The binder covers a patch of an MPN domain-containing protein from unclassified Chloroflexota, where a helix bearing hydrophobic and charged side chains lies beside several loops. The binder is an antibody Fv. All structures and binding effects here are inferred by computation, not observed.

Target sequence: MGKLIIPIDIATKVLGYVKEKFPEESCGLLAGFDNKVTIEIPITNQLHSPIKYFMDPMELFKALEKIETLKLDLLGIFHSHPKGPPRPSETDIKEFLYPEVATIICYPESNNWKMKAFLIEHDCYTEMELVIG

Starting antibody: VH: QVQLVQSGAEVRKPGASTKVSCKASGYTFTKYAMHWVRQAPGQGLEWMGIILAGESKATYAQKLQGRVTMTRDTSTSTVYMELSSLRSEDTAVYYCARLGLFGGPEGPDNFYWGQGTLVTVSS VL: QSVLTQPSSVSGTPGQRVTISCSGSSSNRGISLVNWYQQLPGTAPKLLIYGDKPGESGVPDRFSGSKSGTSASLAISGLQSEDEADYYCAALDLRLFRWVFGGGTKLTVL

Numbering runs sequentially along each chain, and residues not marked heavy-chain or light-chain are the target's. Each variant is made from and compared with the incumbent, the best design so far.

The first variant swaps heavy-chain tyrosine 32 to leucine (CDR-H1), leucine 52 to methionine (CDR-H2) and glutamate 106 to tyrosine (CDR-H3). The tyrosine rests against Phe54, the leucine against Met58 and Phe61, and the glutamate grazes the Glu95 region. The combination is computed to be unfavorable. Although the methionine adds Pro57, light-chain Arg29 loses Glu100, which may outweigh that gain.

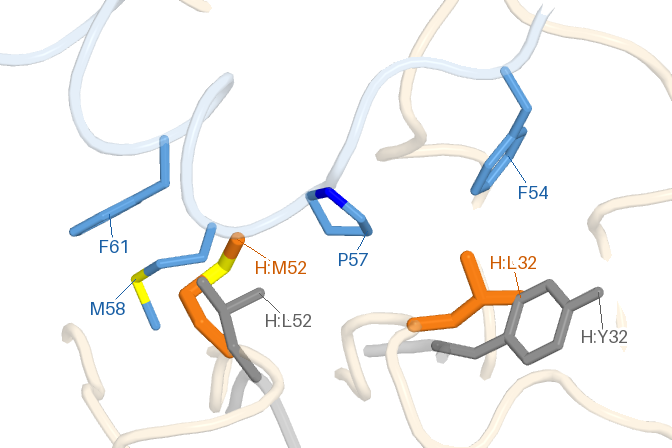
Heavy-chain leucine 52 to methionine and tyrosine 32 to leucine near Phe54, Pro57, Met58 and Phe61, with old side chains gray, new ones orange and target residues blue. Here and below, any dashes link polar atoms that lie close in one sampled model; the text counts only contacts that most of the models share.

Next come heavy-chain lysine 31 to serine and glutamate 55 to aspartate, with light-chain proline 54 to lysine (CDR-L2). The old residues touch Gln46, Met58 and nothing steadily, respectively. Together the swaps are predicted to boost binding, and they become part of the incumbent. The serine makes only glancing contact, the aspartate keeps Met58 and the new lysine has no steady partner, so the contacts leave the gain unexplained.

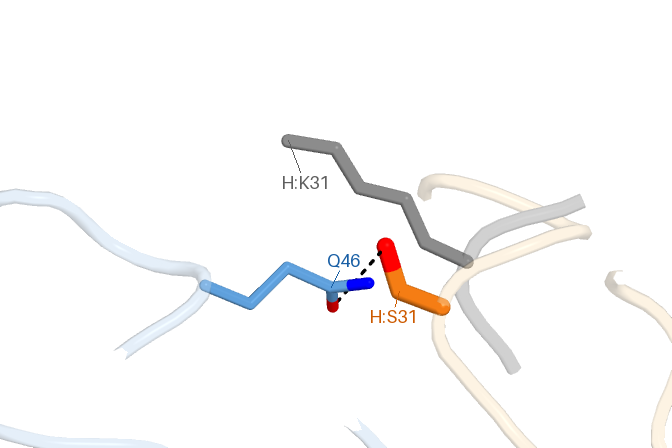
Heavy-chain lysine 31 to serine beside Gln46.

Variant 3 combines heavy-chain serine 31 to aspartate with light-chain leucine 33 to glycine (CDR-L1), lysine 53 to serine and phenylalanine 97 to arginine (CDR-L3). The leucine contacts Leu97 and Pro99, the phenylalanine covers Phe61, Leu64 and Glu65, and the others are peripheral. The set is predicted to be severely damaging. No reliable binding arrangement emerges, and no single swap can be blamed.

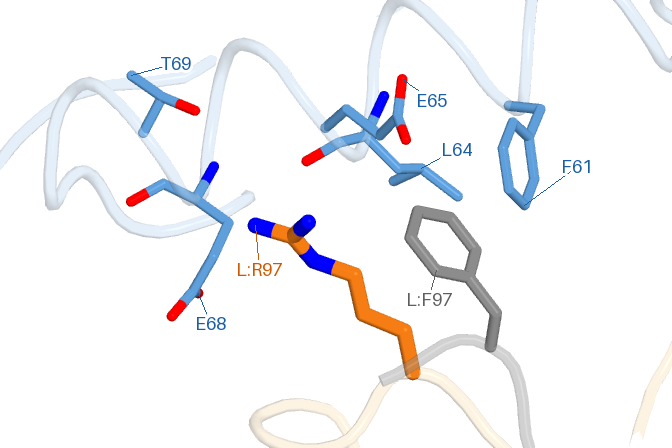
Light-chain phenylalanine 97 to arginine, overlaid on the incumbent's pose near Phe61, Leu64, Glu65 and Glu68.

Variant 4 takes heavy-chain glycine 103 to tryptophan and glycine 107 to alanine, plus light-chain serine 32 to arginine and asparagine 35 to glutamate. The serine sits against Leu97 and Tyr98, while the rest only skim the target. This is predicted to diminish binding. The tryptophan reaches Met55, Leu60, Ile77 and Tyr98, but the antibody shifts, and light-chain Leu33 loses its backbone hydrogen bond to Leu97. Added bulk may be displacing established contacts.

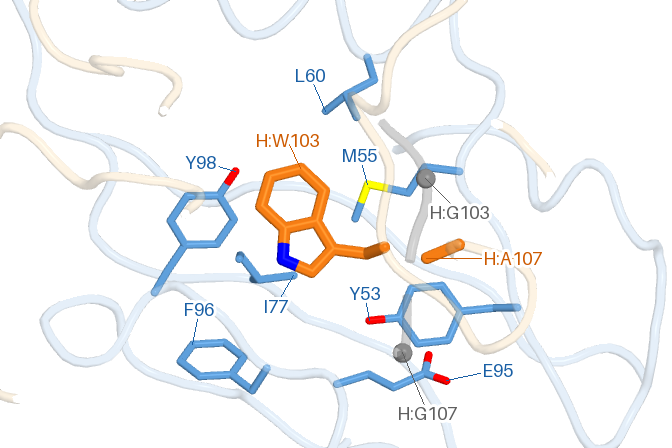
Heavy-chain glycine 103 to tryptophan and glycine 107 to alanine near Met55, Leu60, Glu95 and Tyr98.

Variant 5 changes heavy-chain glutamate 106 to glycine, at a position that just brushes Glu95. The swap is computed to be unfavorable. Contacts hardly change and offer no explanation, though glycine might loosen the loop.

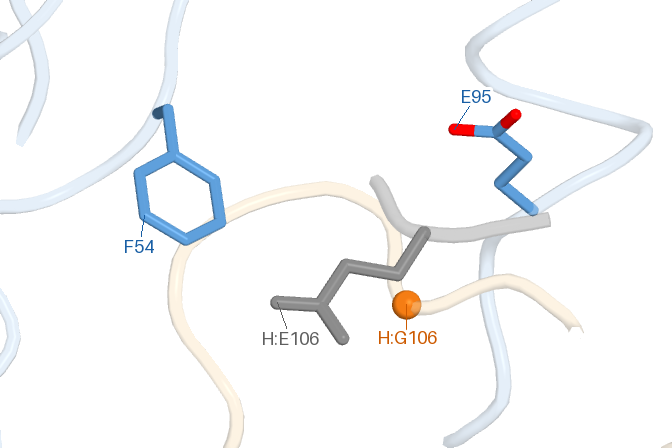
Heavy-chain glutamate 106 to glycine near Phe54 and Glu95.

Variant 6 makes light-chain leucine 33 to glycine, phenylalanine 97 to leucine and tryptophan 99 to tyrosine. The leucine lies against Leu97 and Pro99, the phenylalanine against the helix, and the tryptophan has no steady contact. These swaps are predicted to be damaging. The glycine keeps the backbone hydrogen bond but loses the packing, and the new leucine misses Glu65, suggesting that less surface is buried.

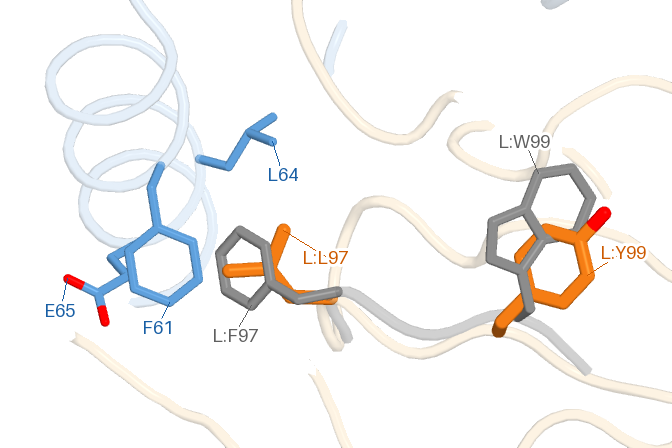
Light-chain phenylalanine 97 to leucine and tryptophan 99 to tyrosine near Phe61, Leu64 and Glu65.

In variant 7 the swap is heavy-chain glycine 107 to glutamate, again at the edge of Glu95. Binding is predicted to diminish sharply. The model finds no convincing placement, perhaps because of crowding or repulsion between the carboxylates.

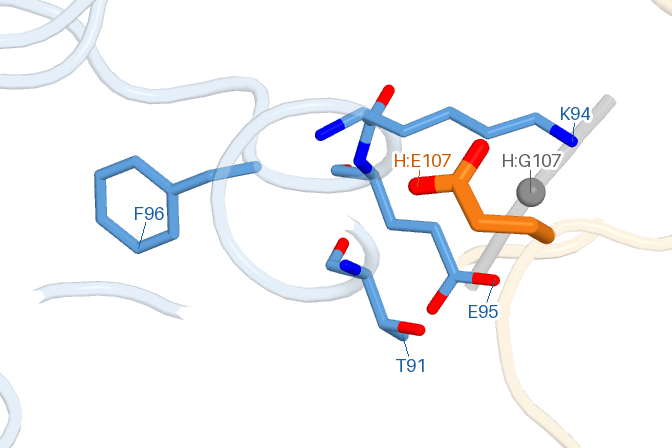
Heavy-chain glycine 107 to glutamate, overlaid on the incumbent's pose near Lys94, Glu95 and Phe96.

Variant 8 swaps heavy-chain proline 105 to glutamate, where the proline lightly touches Tyr53 and Glu95. This is computed to be highly unfavorable. The pose becomes uncertain, plausibly because the loop loses a rigid residue and brings negative charge toward Asp92 and Glu95.

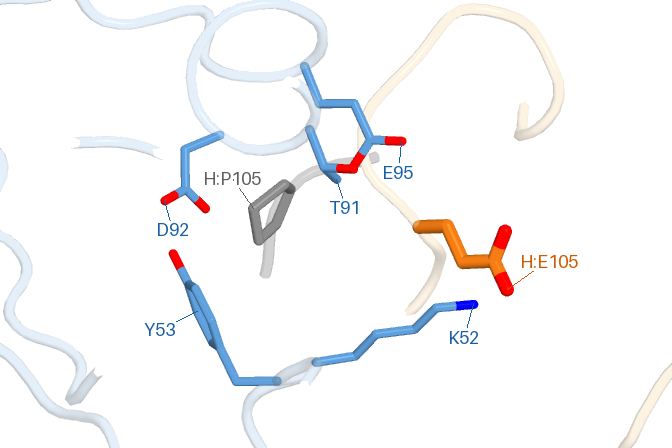
Heavy-chain proline 105 to glutamate, overlaid on the incumbent's pose near Tyr53, Asp92 and Glu95.

Variant 9 tests light-chain glycine 30 to aspartate, in a stretch of CDR-L1 that skims Tyr98 and Val101. It is predicted to be very damaging. No dependable complex is modelled, and these hydrophobic neighbors may leave little room for a charged side chain.

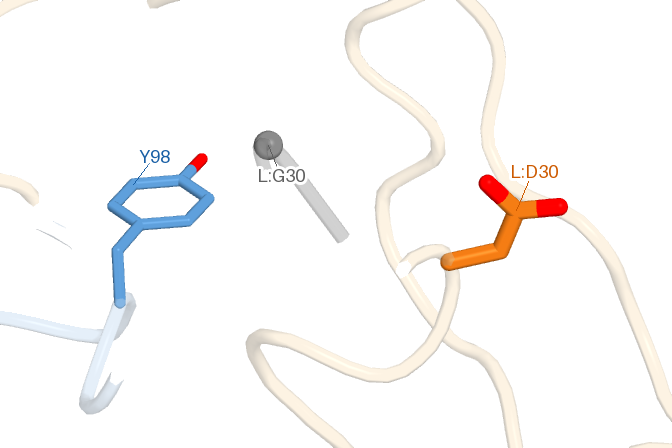
Light-chain glycine 30 to aspartate, overlaid on the incumbent's pose beside Tyr98.

Variant 10 makes light-chain phenylalanine 97 to arginine alone, replacing the ring that covers Phe61, Leu64 and Glu65. The swap is predicted to boost binding greatly and joins the incumbent. Arginine keeps all three contacts and forms salt bridges with Glu65 and Glu68, although light-chain Arg95 gives up its own bridge to Glu68. A long hydrocarbon stem with a positive tip seems to suit this partly greasy, partly acidic helix. Variant 3 therefore probably suffered from the accompanying swaps.

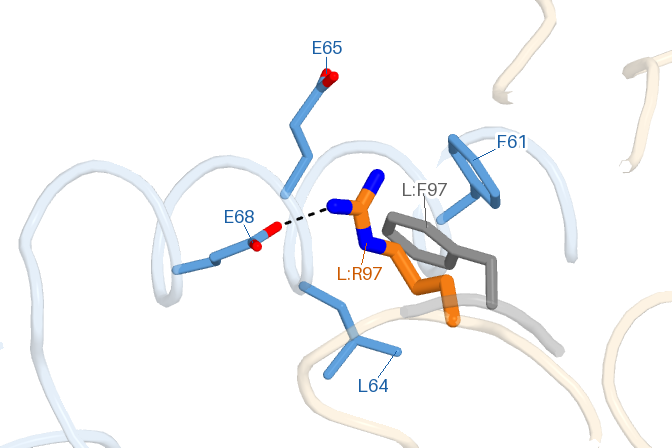
Light-chain phenylalanine 97 to arginine beside Phe61, Leu64, Glu65 and Glu68.

Variant 11 joins heavy-chain threonine 30 to leucine with light-chain glycine 51 to alanine and arginine 95 to asparagine. The threonine grazes Met58, the glycine grazes Leu97, and the arginine leans on Glu68. The trio is computed to be strongly unfavorable. No trustworthy pose remains; removing positive charge beside Glu68 is one possible cause.

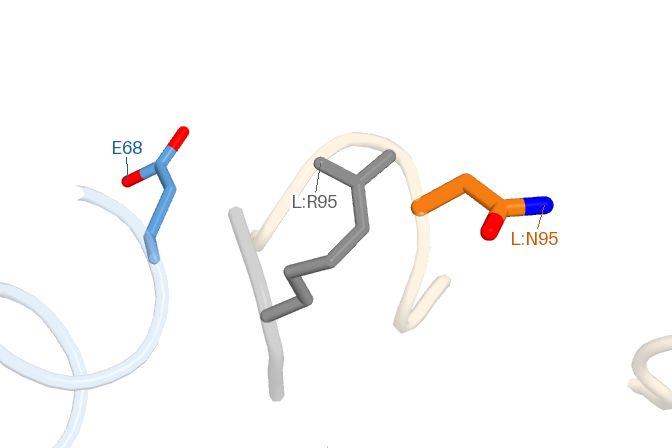
Light-chain arginine 95 to asparagine, overlaid on the incumbent's pose beside Glu68.

Variant 12 introduces heavy-chain phenylalanine 102 to threonine, with light-chain serine 27 to asparagine and aspartate 52 to glutamate. The phenylalanine nestles against Leu60, Phe61 and Leu64, while the others brush Glu100 and His122, respectively. Binding is predicted to diminish steeply. The glutamate hydrogen-bonds to His122, but the threonine contacts only Phe54, probably leaving the hydrophobic patch poorly filled.

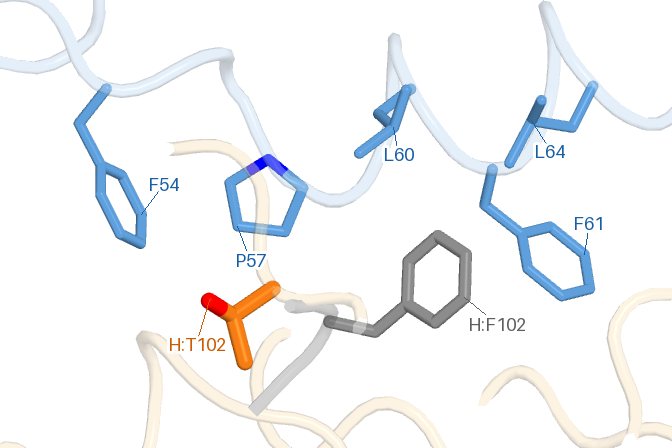
Heavy-chain phenylalanine 102 to threonine near Phe54, Leu60, Phe61 and Leu64.

Variant 13 brings heavy-chain alanine 33 to phenylalanine, lysine 57 to arginine and glycine 104 to glutamine, plus light-chain isoleucine 31 to arginine. The lysine touches Phe61 and pairs with Glu65; the others make only faint contact. The set is predicted to be advantageous and becomes the incumbent. The phenylalanine meets Pro57 and Phe61, and the glutamine lies against Phe54 and Met55, hydrogen-bonding to the latter's backbone. Heavy-chain Arg57 keeps the salt bridge despite approaching the like-charged Lys62, while light-chain Arg31 stays marginal. Better filling likely helps, but the credit cannot be divided.

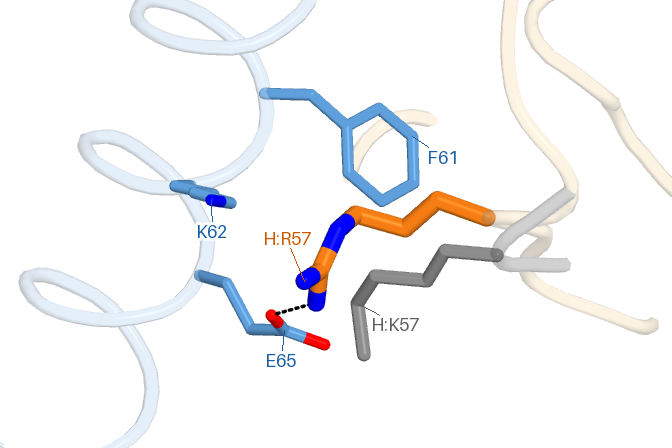
Heavy-chain lysine 57 to arginine beside Phe61, Lys62 and Glu65.

Variant 14 makes light-chain aspartate 52 to tryptophan, lysine 53 to threonine and arginine 97 to glycine. The first two contact His122, and the arginine bridges Glu65 and Glu68. The result is computed to be very unfavorable. The antibody shifts, the tryptophan lands on Pro99, and the glycine holds nothing steadily. Losing the arginine's packing and salt bridges probably contributes.

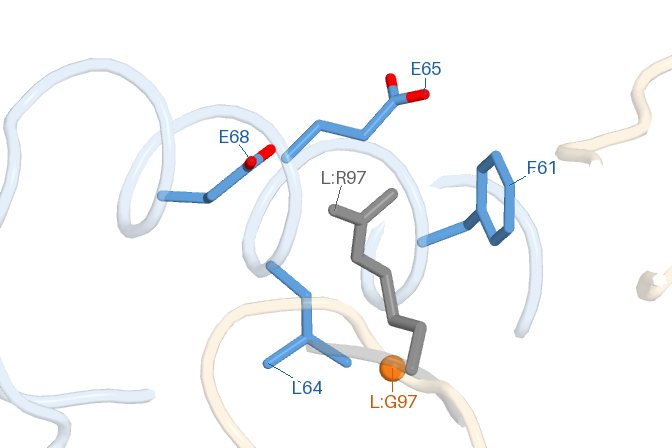
Light-chain arginine 97 to glycine near Phe61, Leu64, Glu65 and Glu68.

Variant 15 swaps heavy-chain phenylalanine 33 to leucine, replacing the ring against Pro57 and Phe61. This is predicted to diminish binding. Leucine keeps Phe61 but trades Pro57 for Met58, suggesting that a flat aromatic face fits better here.

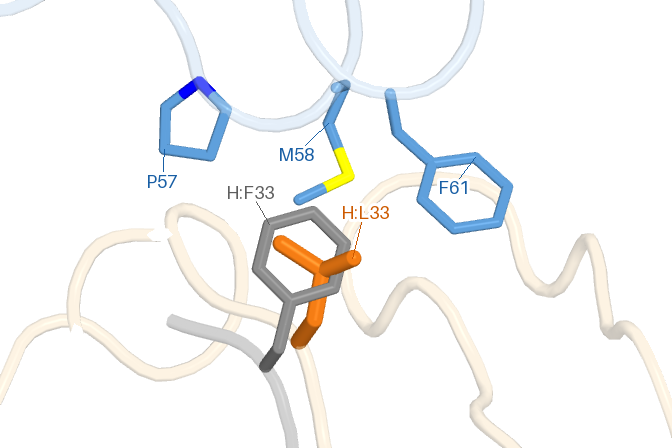
Heavy-chain phenylalanine 33 to leucine beside Pro57, Met58 and Phe61.

Variant 16 combines heavy-chain phenylalanine 102 to tyrosine with light-chain asparagine 28 to arginine and aspartate 52 to glutamate. The phenylalanine contacts Leu60, Phe61 and Leu64, the asparagine skims Asp73, and the aspartate hydrogen-bonds to His122. The combination is predicted to be damaging. The glutamate keeps that bond, but the tyrosine retains only Leu64. Its hydroxyl may suit this greasy site poorly, although the glutamate, shared with variant 12, could also be responsible.

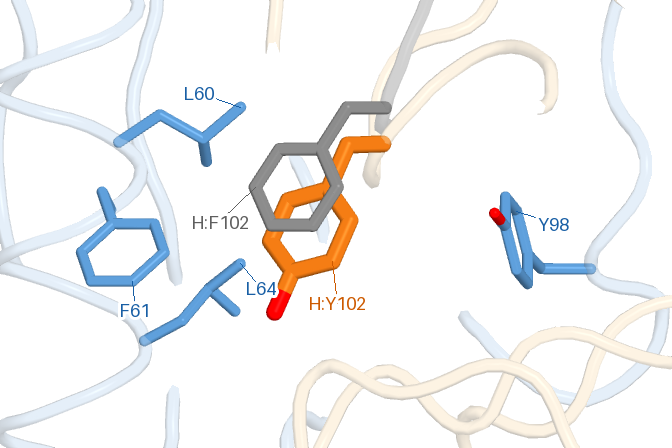
Heavy-chain phenylalanine 102 to tyrosine near Leu60, Phe61, Leu64 and Tyr98.

The best design overall is variant 13, which also carries the swaps of variants 2 and 10. Its interface is confidently modelled, and it is predicted to bind far better than the starting antibody.

Final antibody: VH: QVQLVQSGAEVRKPGASTKVSCKASGYTFTSYFMHWVRQAPGQGLEWMGIILAGDSRATYAQKLQGRVTMTRDTSTSTVYMELSSLRSEDTAVYYCARLGLFGQPEGPDNFYWGQGTLVTVSS VL: QSVLTQPSSVSGTPGQRVTISCSGSSSNRGRSLVNWYQQLPGTAPKLLIYGDKKGESGVPDRFSGSKSGTSASLAISGLQSEDEADYYCAALDLRLRRWVFGGGTKLTVL

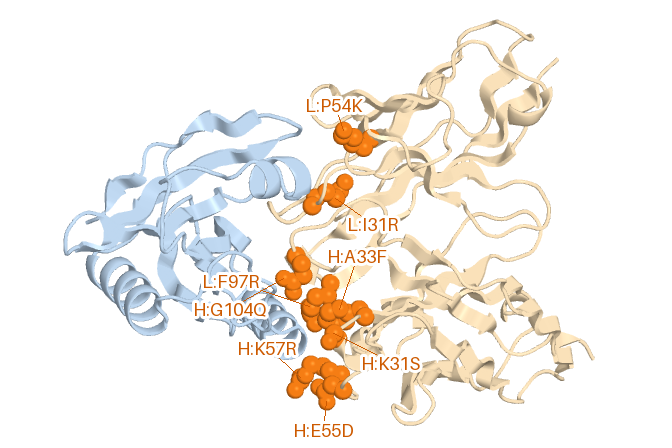
The whole final complex, with the target pale blue, the binder pale orange and side chains that differ from the start as orange spheres.

Against this target, the predictions favor covering the helix's hydrophobic face, from Pro57 to Leu64, with phenylalanines at heavy-chain 33 and 102, and meeting Glu65 and Glu68 with long positive side chains. The clearest support is for arginine at light-chain 97, with heavy-chain Arg57 and light-chain Arg95 alongside. Less directly, they favor heavy-chain Gln104 at Met55, light-chain Leu33 against Leu97 and Pro99, and light-chain Arg29 by Asp73. They disfavor acidic swaps at heavy-chain 105 and 107 or light-chain 30, glycine at heavy-chain 106, and combinations that shrink the main contact residues or add enough bulk to move the antibody.